Antibody recognition of a Vibrio vulnificus phosphatase

The starting design was an antibody Fv, made of VH and VL domains, set against a phosphatase from Vibrio vulnificus. The target sequence may represent one domain of that protein. All structures and binding effects described here were computed, and however plausible, they remain unmeasured predictions.

Target: MNILFVCSRNKLRSPTGEAVFANSSDMEVRSAGISNDAQVPVSVEDVEWADVIFVMEQSQKSKLIKKFRGQINRQRIICLGIPDIYKYMDPELVEIFKRKVPQYL

Starting design: VH: QVQLVQSGAEVKKPGSSVKVSCKASGGSFKINPFSWVRQAPGQGLEWMGGINKLFSEENYAQKFQGRVTITADESSAYMELSSLRSEDTAVYYCATTDPNEDILGFAYWGQGTLVTVSS VL: DIQMTQSPSTLSASVGDRVTITCRASQNIDDDLAWYQQKPGKAPNLLIYKASNLHTGVPSRFSGSGSGTEFTLTISSLQPDDLATYYCQQYYVGYTFGQGTKVEVK

Residues are numbered sequentially along each chain, without an antibody numbering scheme. Binder residues carry the label VH or VL.

The Fv sat against the target's last helix, which includes R99 through Y104, and the terminal L105. In CDR-H2, VH F55 lay against a hydrophobic patch of target F21, M27, P102 and L105, while VH L54 touched L105 and VH N52 hydrogen-bonded to the backbone of P102. In CDR-H3, VH D102 formed a salt bridge with target R76, on a nearby strand, and VH P99 reached the same arginine through a backbone hydrogen bond. VH P99 also rested on target Y104, and VH L104 covered Q103 and Y104. In CDR-L3, the backbones of VL Y91 and VL Y92 hydrogen-bonded to target Q103 and R99, respectively, with VL Y92 and VL V93 lying along R99.

1. The first variant changed N to H at position 32 and P to E at position 99, both in VH. Predicted affinity for the target fell sharply. VH N32 had only grazed target L105, whereas VH P99 had engaged R76 and Y104. The variant could not be placed with confidence, so its new contacts were unknown. A glutamate near an arginine might seem attractive, but that prospect did not rescue this pair.

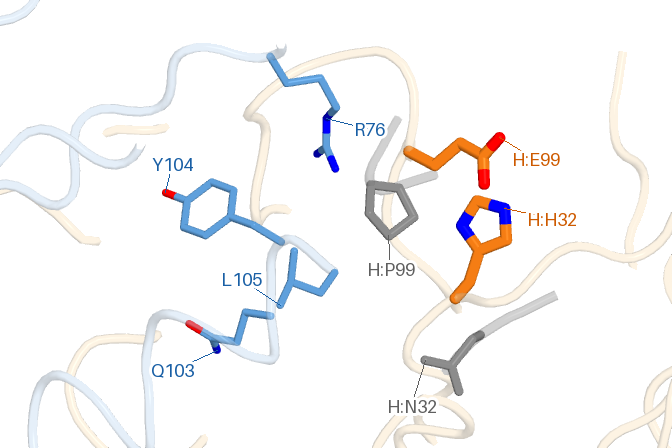
VH P to E at position 99 and N to H at position 32 near target R76, Q103, Y104 and L105, with old side chains gray, new ones orange and target residues blue. The close-ups each come from a single predicted structure, whose polar contacts are dashed; the description keeps to bonds found in a majority of the models.

2. After N to G at position 52 of VH and Y to W at position 92 of VL, modelled affinity was greatly reduced. No reliable pose emerged. Glycine removed the side chain that had reached the backbone of target P102, and tryptophan put a larger ring where tyrosine had lain on R99. Either could have been responsible.

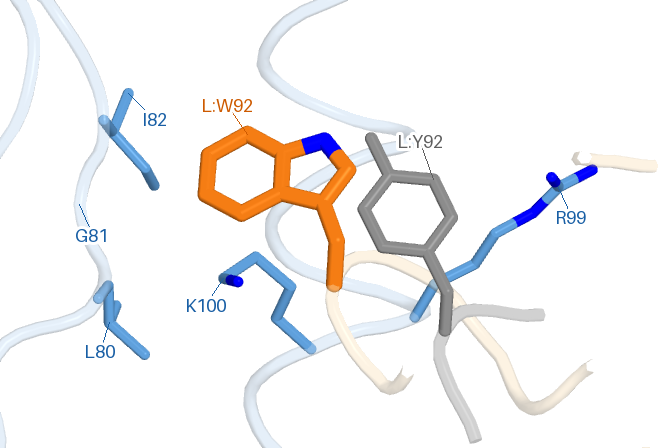
VL Y to W at position 92, with target L80, G81, I82, R99 and K100.

3. This variant combined P to H at position 99 of VH with K to R at position 50 and V to P at position 93 of VL. The predicted effect on binding, judged against the best design so far, was a large reduction. Its placement was uncertain. VL K50 had scarcely met target Y104, but the other replaced residues had contacted R76, Y104 and R99. Removing a proline from one loop and adding one to another may have altered both backbones.

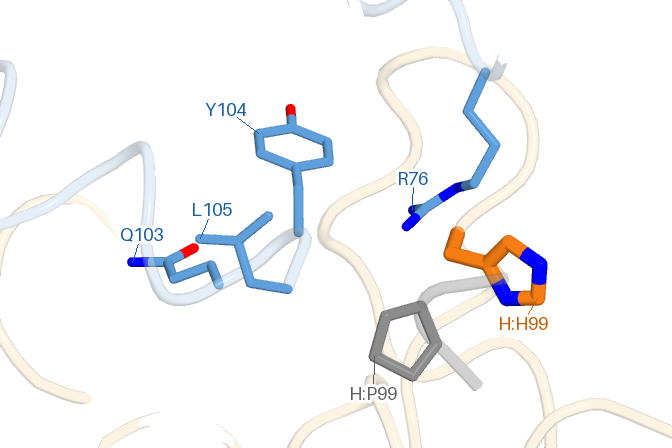
VH P to H at position 99, with target R76, Q103, Y104 and L105.

4. Changing T to I at position 97, I to V at position 103 and L to P at position 104, all in VH, greatly improved predicted affinity. VH T97 had made no lasting contact, whereas isoleucine, similarly branched but nonpolar, lay against target Y104 and L105. VH P104 kept the leucine's contacts with Q103 and Y104 and may have stiffened the loop. VH position 103 stayed clear of the target.

Elsewhere, VH P33 gained contact with target L105, and VH L54 with M1 and D26. The VH N52 hydrogen bond, the VH P99 contact with Y104 and the salt bridge from VH D102 to R76 were lost. Better hydrophobic coverage plausibly outweighed these losses, though no single change could be credited. All three were carried forward.

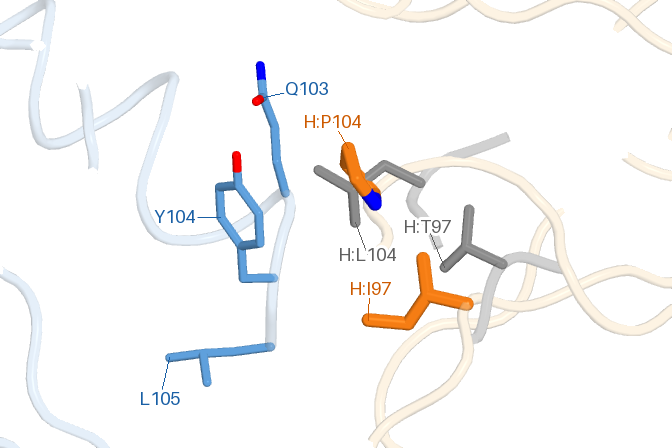
VH L to P at position 104 and T to I at position 97, with target Q103, Y104 and L105.

5. With D to T at position 98 and E to Q at position 101 of VH, computed affinity was much lower. VH position 98 still only brushed target R76, and VH Q101 kept the glutamate's backbone hydrogen bond to it. VH P33 lost contact with L105. These small differences did not explain so large a drop, although removing negative charge near R76 may have weakened a longer-range attraction.

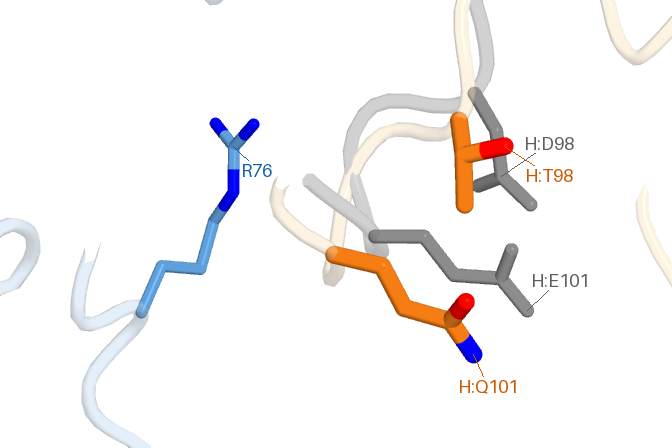
VH E to Q at position 101 and D to T at position 98, with target R76.

6. The effect of L to I at position 54 of VH and Y to K at position 91 of VL was a large reduction in predicted binding. VH I54 still met target M1, M27 and L105, but no longer D26. VL K91 preserved the backbone hydrogen bond to Q103 without the packing that the tyrosine had supplied. Hydrogen bonds from VL D32 to Q103 and from the VH E101 backbone to R76 also disappeared. A looser fit around Q103 was one possible cause.

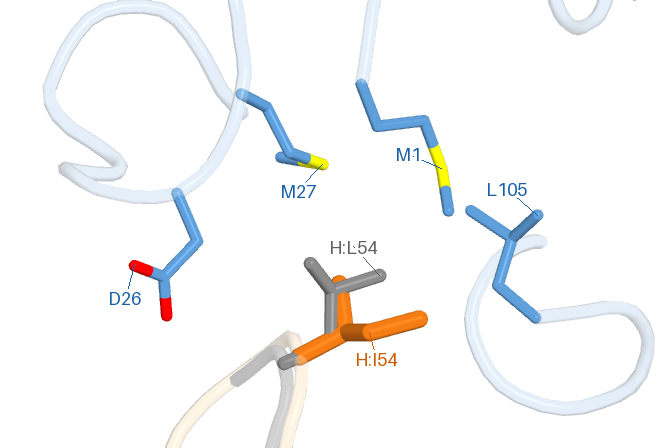
VH L to I at position 54, with target M1, D26, M27 and L105.

7. The next variant changed L to S at position 54, D to P at position 98 and D to T at position 102 of VH. It was predicted to bind far more weakly, and no dependable pose was found. Serine was too small and polar to be a likely substitute for leucine against target M1, D26, M27 and L105. VH D102 had by then been touching I78 and pairing with K61, a salt bridge that threonine could not make. The proline also removed a charge close to R76.

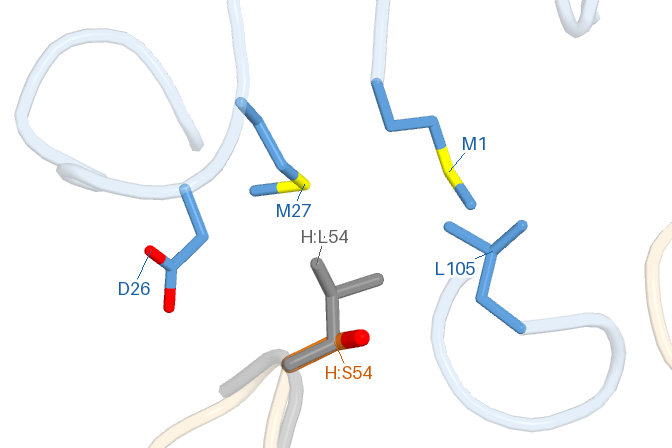
VH L to S at position 54, with target M1, D26, M27 and L105, the variant laid onto the earlier design's pose.

8. After P to Q at both position 33 and position 99 of VH, predicted affinity improved. VH P33 had rested on target L105, while glutamine, with its longer reach and amide group, hydrogen-bonded to the backbone of P102. VH Q99 kept the backbone hydrogen bond to R76 and also packed against that residue. VH D102 settled against R76 and recovered its salt bridge, although VH I97 lost contact with L105 and VH E101 lost its bond to R76. The new polar contacts probably more than compensated, and both changes were retained.

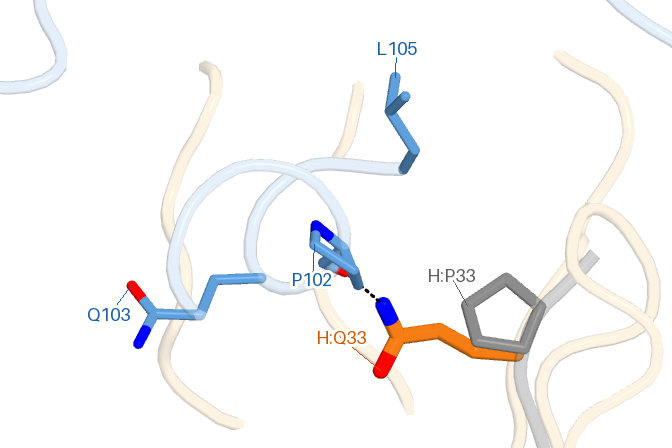
VH P to Q at position 33, with target P102, Q103 and L105.

9. Judged against the best design so far, D to Q at position 102 of VH and Y to E at position 92 of VL brought a large loss of modelled affinity. The pose shifted. VH Q102 left target R76 and I78 for V52 and Y104, giving up the salt bridge. VL E92 exchanged packing on R99 for a backbone hydrogen bond to it and salt bridges with R99 and K100. VL D32 also paired with K100, and VH F55 reached K98. However, VH F29 lost R76, VH L54 lost M1 and VH F55 lost M27. The added charge pairs apparently did not repay the disruption on the VH side.

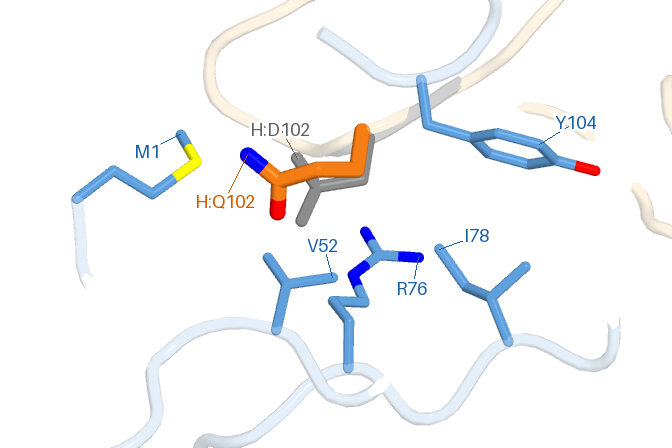
VH D to Q at position 102, with target M1, V52, R76, I78 and Y104, the old binder laid onto the new pose.

10. Changing F to W at position 55 of VH and K to E at position 50 of VL strongly weakened predicted binding. The variant had no trustworthy pose. VL K50 had stood near the like charge of target K100, so reversing it was chemically reasonable. VH F55, however, had fitted among F21, M27, P102 and L105, where tryptophan may have been too bulky. The two effects could not be separated.

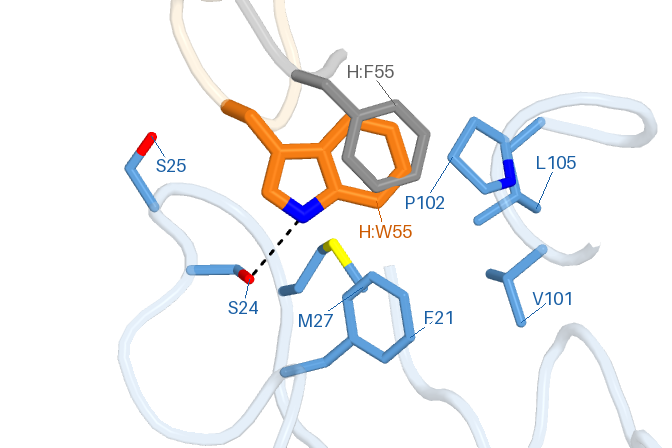
VH F to W at position 55, with target F21, S24, S25, M27, V101, P102 and L105.

11. Following I to F at position 97 of VH and Y to F at position 92 of VL, expected affinity dropped steeply. VH F97 touched target L105 as well as Y104, and VL F92 remained on R99. Yet VH P104 and VL Y91 both lost their packing on Q103, and VH F29 lost R76. The larger residue at VH position 97 may have gained its contact by displacing neighbours, though the missing VL hydroxyl could also have mattered.

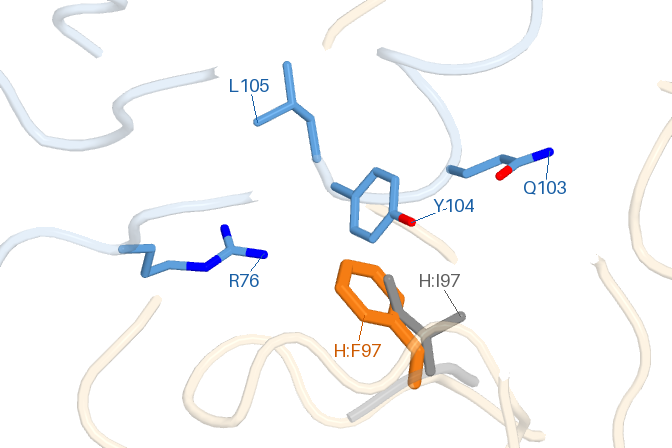
VH I to F at position 97, with target R76, Q103, Y104 and L105.

12. This variant changed Q to E at position 33 and I to L at position 97 of VH, and Y to R at position 92 of VL. The predicted effect was a large reduction in binding, with no secure placement. Unlike glutamine, a charged glutamate could not donate a hydrogen bond to the backbone carbonyl of target P102. Leucine altered the shape offered to Y104, and arginine brought positive charge toward R99. Each was a possible liability.

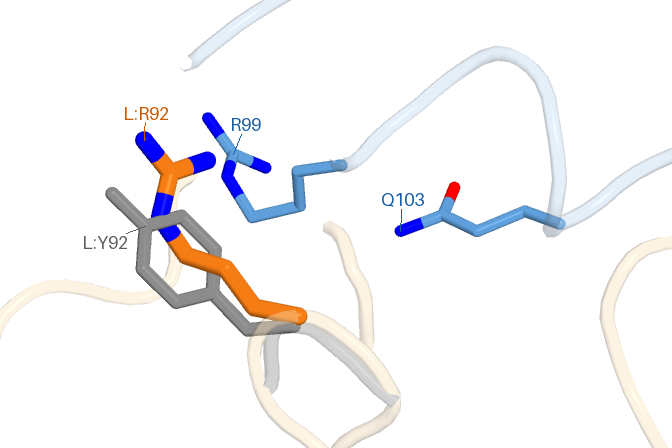
VL Y to R at position 92, with target R99 and Q103, the variant laid onto the earlier design's pose.

13. Changing N to G at position 52 and I to T at position 97 of VH greatly weakened computed affinity. The pose was again unresolved. Threonine reversed an earlier change, replacing the nonpolar group against target Y104 with a smaller, polar one. VH N52 had only skimmed P102 and L105, but both variants with glycine there fared badly, so a role in shaping the loop remained possible.

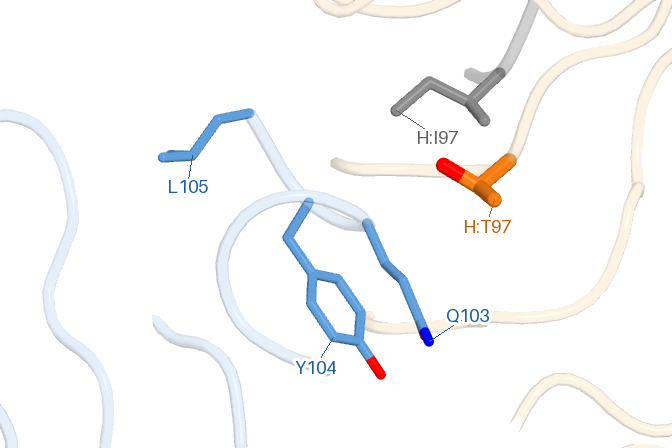
VH I to T at position 97, with target Q103, Y104 and L105.

14. After D to Y at position 102 and P to A at position 104 of VH, predicted affinity was far lower. No convincing complex was obtained. Tyrosine put a bulky, neutral ring where aspartate had paired with target R76 and touched I78. Alanine offered less surface than proline to Q103 and Y104, and less restraint to the loop. CDR-H3 may thus have been loosened at both sites.

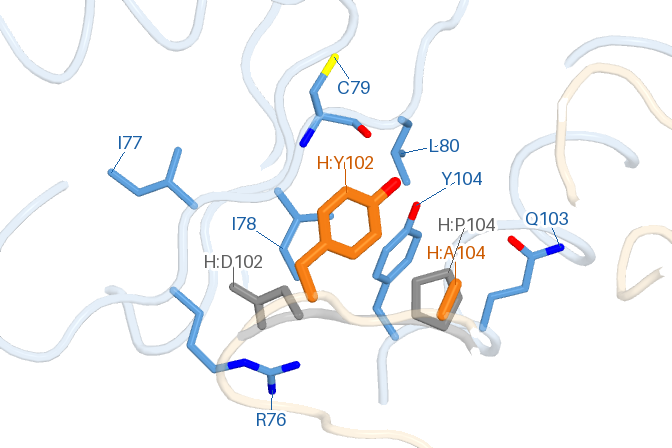
VH D to Y at position 102 and P to A at position 104, with target R76 through L80, Q103 and Y104, the variant laid onto the earlier design's pose.

15. The combined effect of I to L at position 97 and D to Q at position 102 of VH, with Y to Q at position 92 of VL, was a large fall in modelled binding. VH L97 stayed on target Y104 and VL Q92 on R99. VH Q102 kept R76 and I78 and added V52 and Y104, but lacked the salt bridge. VH E101 paired with R76 instead, and VL D30 and VL D32 paired with K100. Meanwhile VH Q99 lost its backbone bond to R76, VH F29 left that arginine, and VH L54 left M1. As in variant 9, new salt bridges seemed a poor exchange for the established fit.

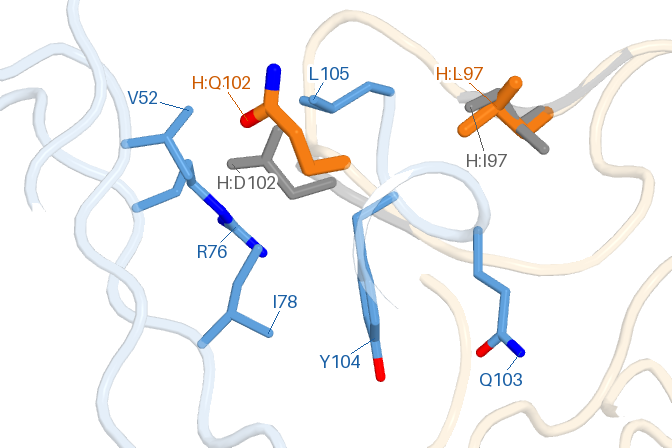
VH D to Q at position 102 and I to L at position 97, with target V52, R76, I78, Q103, Y104 and L105, the old binder laid onto the new pose.

16. Changing F to Q at position 29 of VH and Y to M at position 92 of VL weakened predicted affinity. VL M92 still lay along target R99, but VH Q29 made no persistent contact where phenylalanine had rested on R76. Aromatic rings often pack well against arginine, and losing this one was the most evident explanation, although the methionine may have contributed.

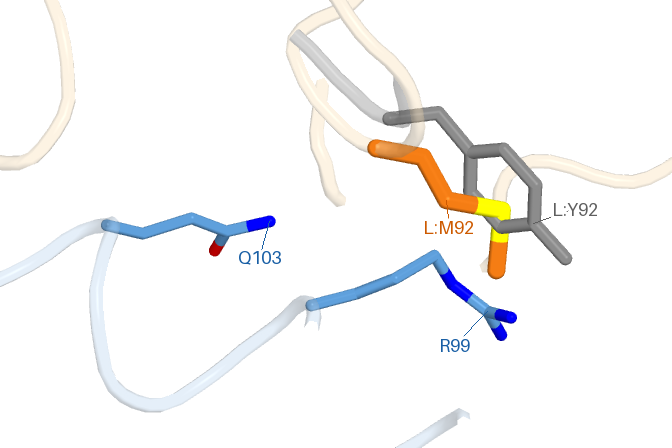
VL Y to M at position 92, with target R99 and Q103.

17. After N to Y at position 32 and G to A at position 105 of VH, computed affinity improved. VH N32 had made only glancing contact with target M1 and L105, whereas the larger tyrosine packed against M1, a suitable nonpolar partner for a ring. VH A105, like the glycine, made no sustained contact, but may have steadied CDR-H3. VH I97 regained contact with L105. Both changes were kept, with their separate contributions unknown.

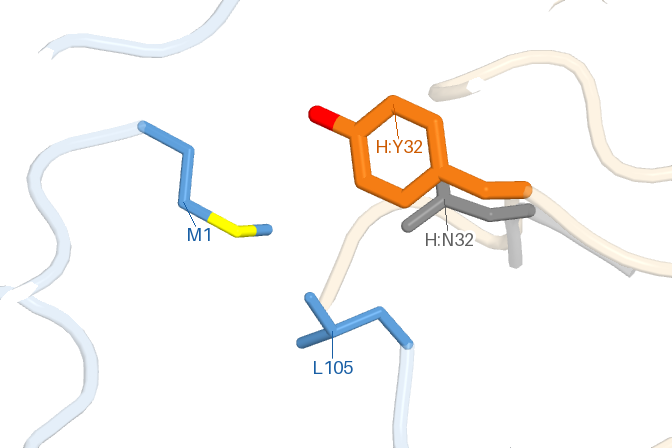
VH N to Y at position 32, with target M1 and L105.

Variant 17 was the best design overall. It carried Y32, Q33, I97, Q99, V103, P104 and A105 in VH, with VL unchanged. Its interface was modelled with confidence, and it was predicted to bind far better than the starting design.

Final design: VH: QVQLVQSGAEVKKPGSSVKVSCKASGGSFKIYQFSWVRQAPGQGLEWMGGINKLFSEENYAQKFQGRVTITADESSAYMELSSLRSEDTAVYYCATIDQNEDVPAFAYWGQGTLVTVSS VL: DIQMTQSPSTLSASVGDRVTITCRASQNIDDDLAWYQQKPGKAPNLLIYKASNLHTGVPSRFSGSGSGTEFTLTISSLQPDDLATYYCQQYYVGYTFGQGTKVEVK

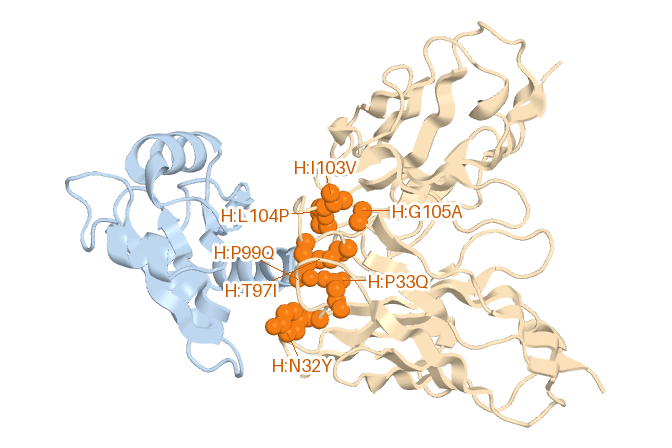
The whole final complex, with the target pale blue, the binder pale orange and side chains that differ from the start shown as orange spheres.

The predictions favored close nonpolar coverage of the target's C-terminal end and the surface beside it. Phenylalanine at VH 55 occupied the patch of target F21, M27, P102 and L105, leucine at VH 54 covered M1, M27 and L105, and tyrosine at VH 32 added to the contact with M1. Isoleucine at VH 97 met Y104 and L105, and proline at VH 104 met Q103 and Y104.

The favored polar contacts bordered this surface. Glutamine at VH 33 bonded to the backbone of target P102. Target R76 was held by aspartate at VH 102, the backbone and side chain of VH Q99, and the ring of VH F29. Tyrosines at VL 91 and 92 lay on Q103 and R99, while VL D30 and VL D32 paired with R99, and VL D32 also bonded to Q103. The like-charge approach of VL K50 to target K100 remained.

The predictions argued against neutralizing the acidic residues of CDR-H3, resizing or reshaping the hydrophobic residues at VH 54, 55, 97 and 104, placing glycine at VH 52, or replacing the aromatic residues at VH 29, VL 91 and VL 92. Because changes always came in combination, these cautions were inferences about individual positions. Extra salt bridges to target K100 did not rescue variants that lost their packing at M1 and R76.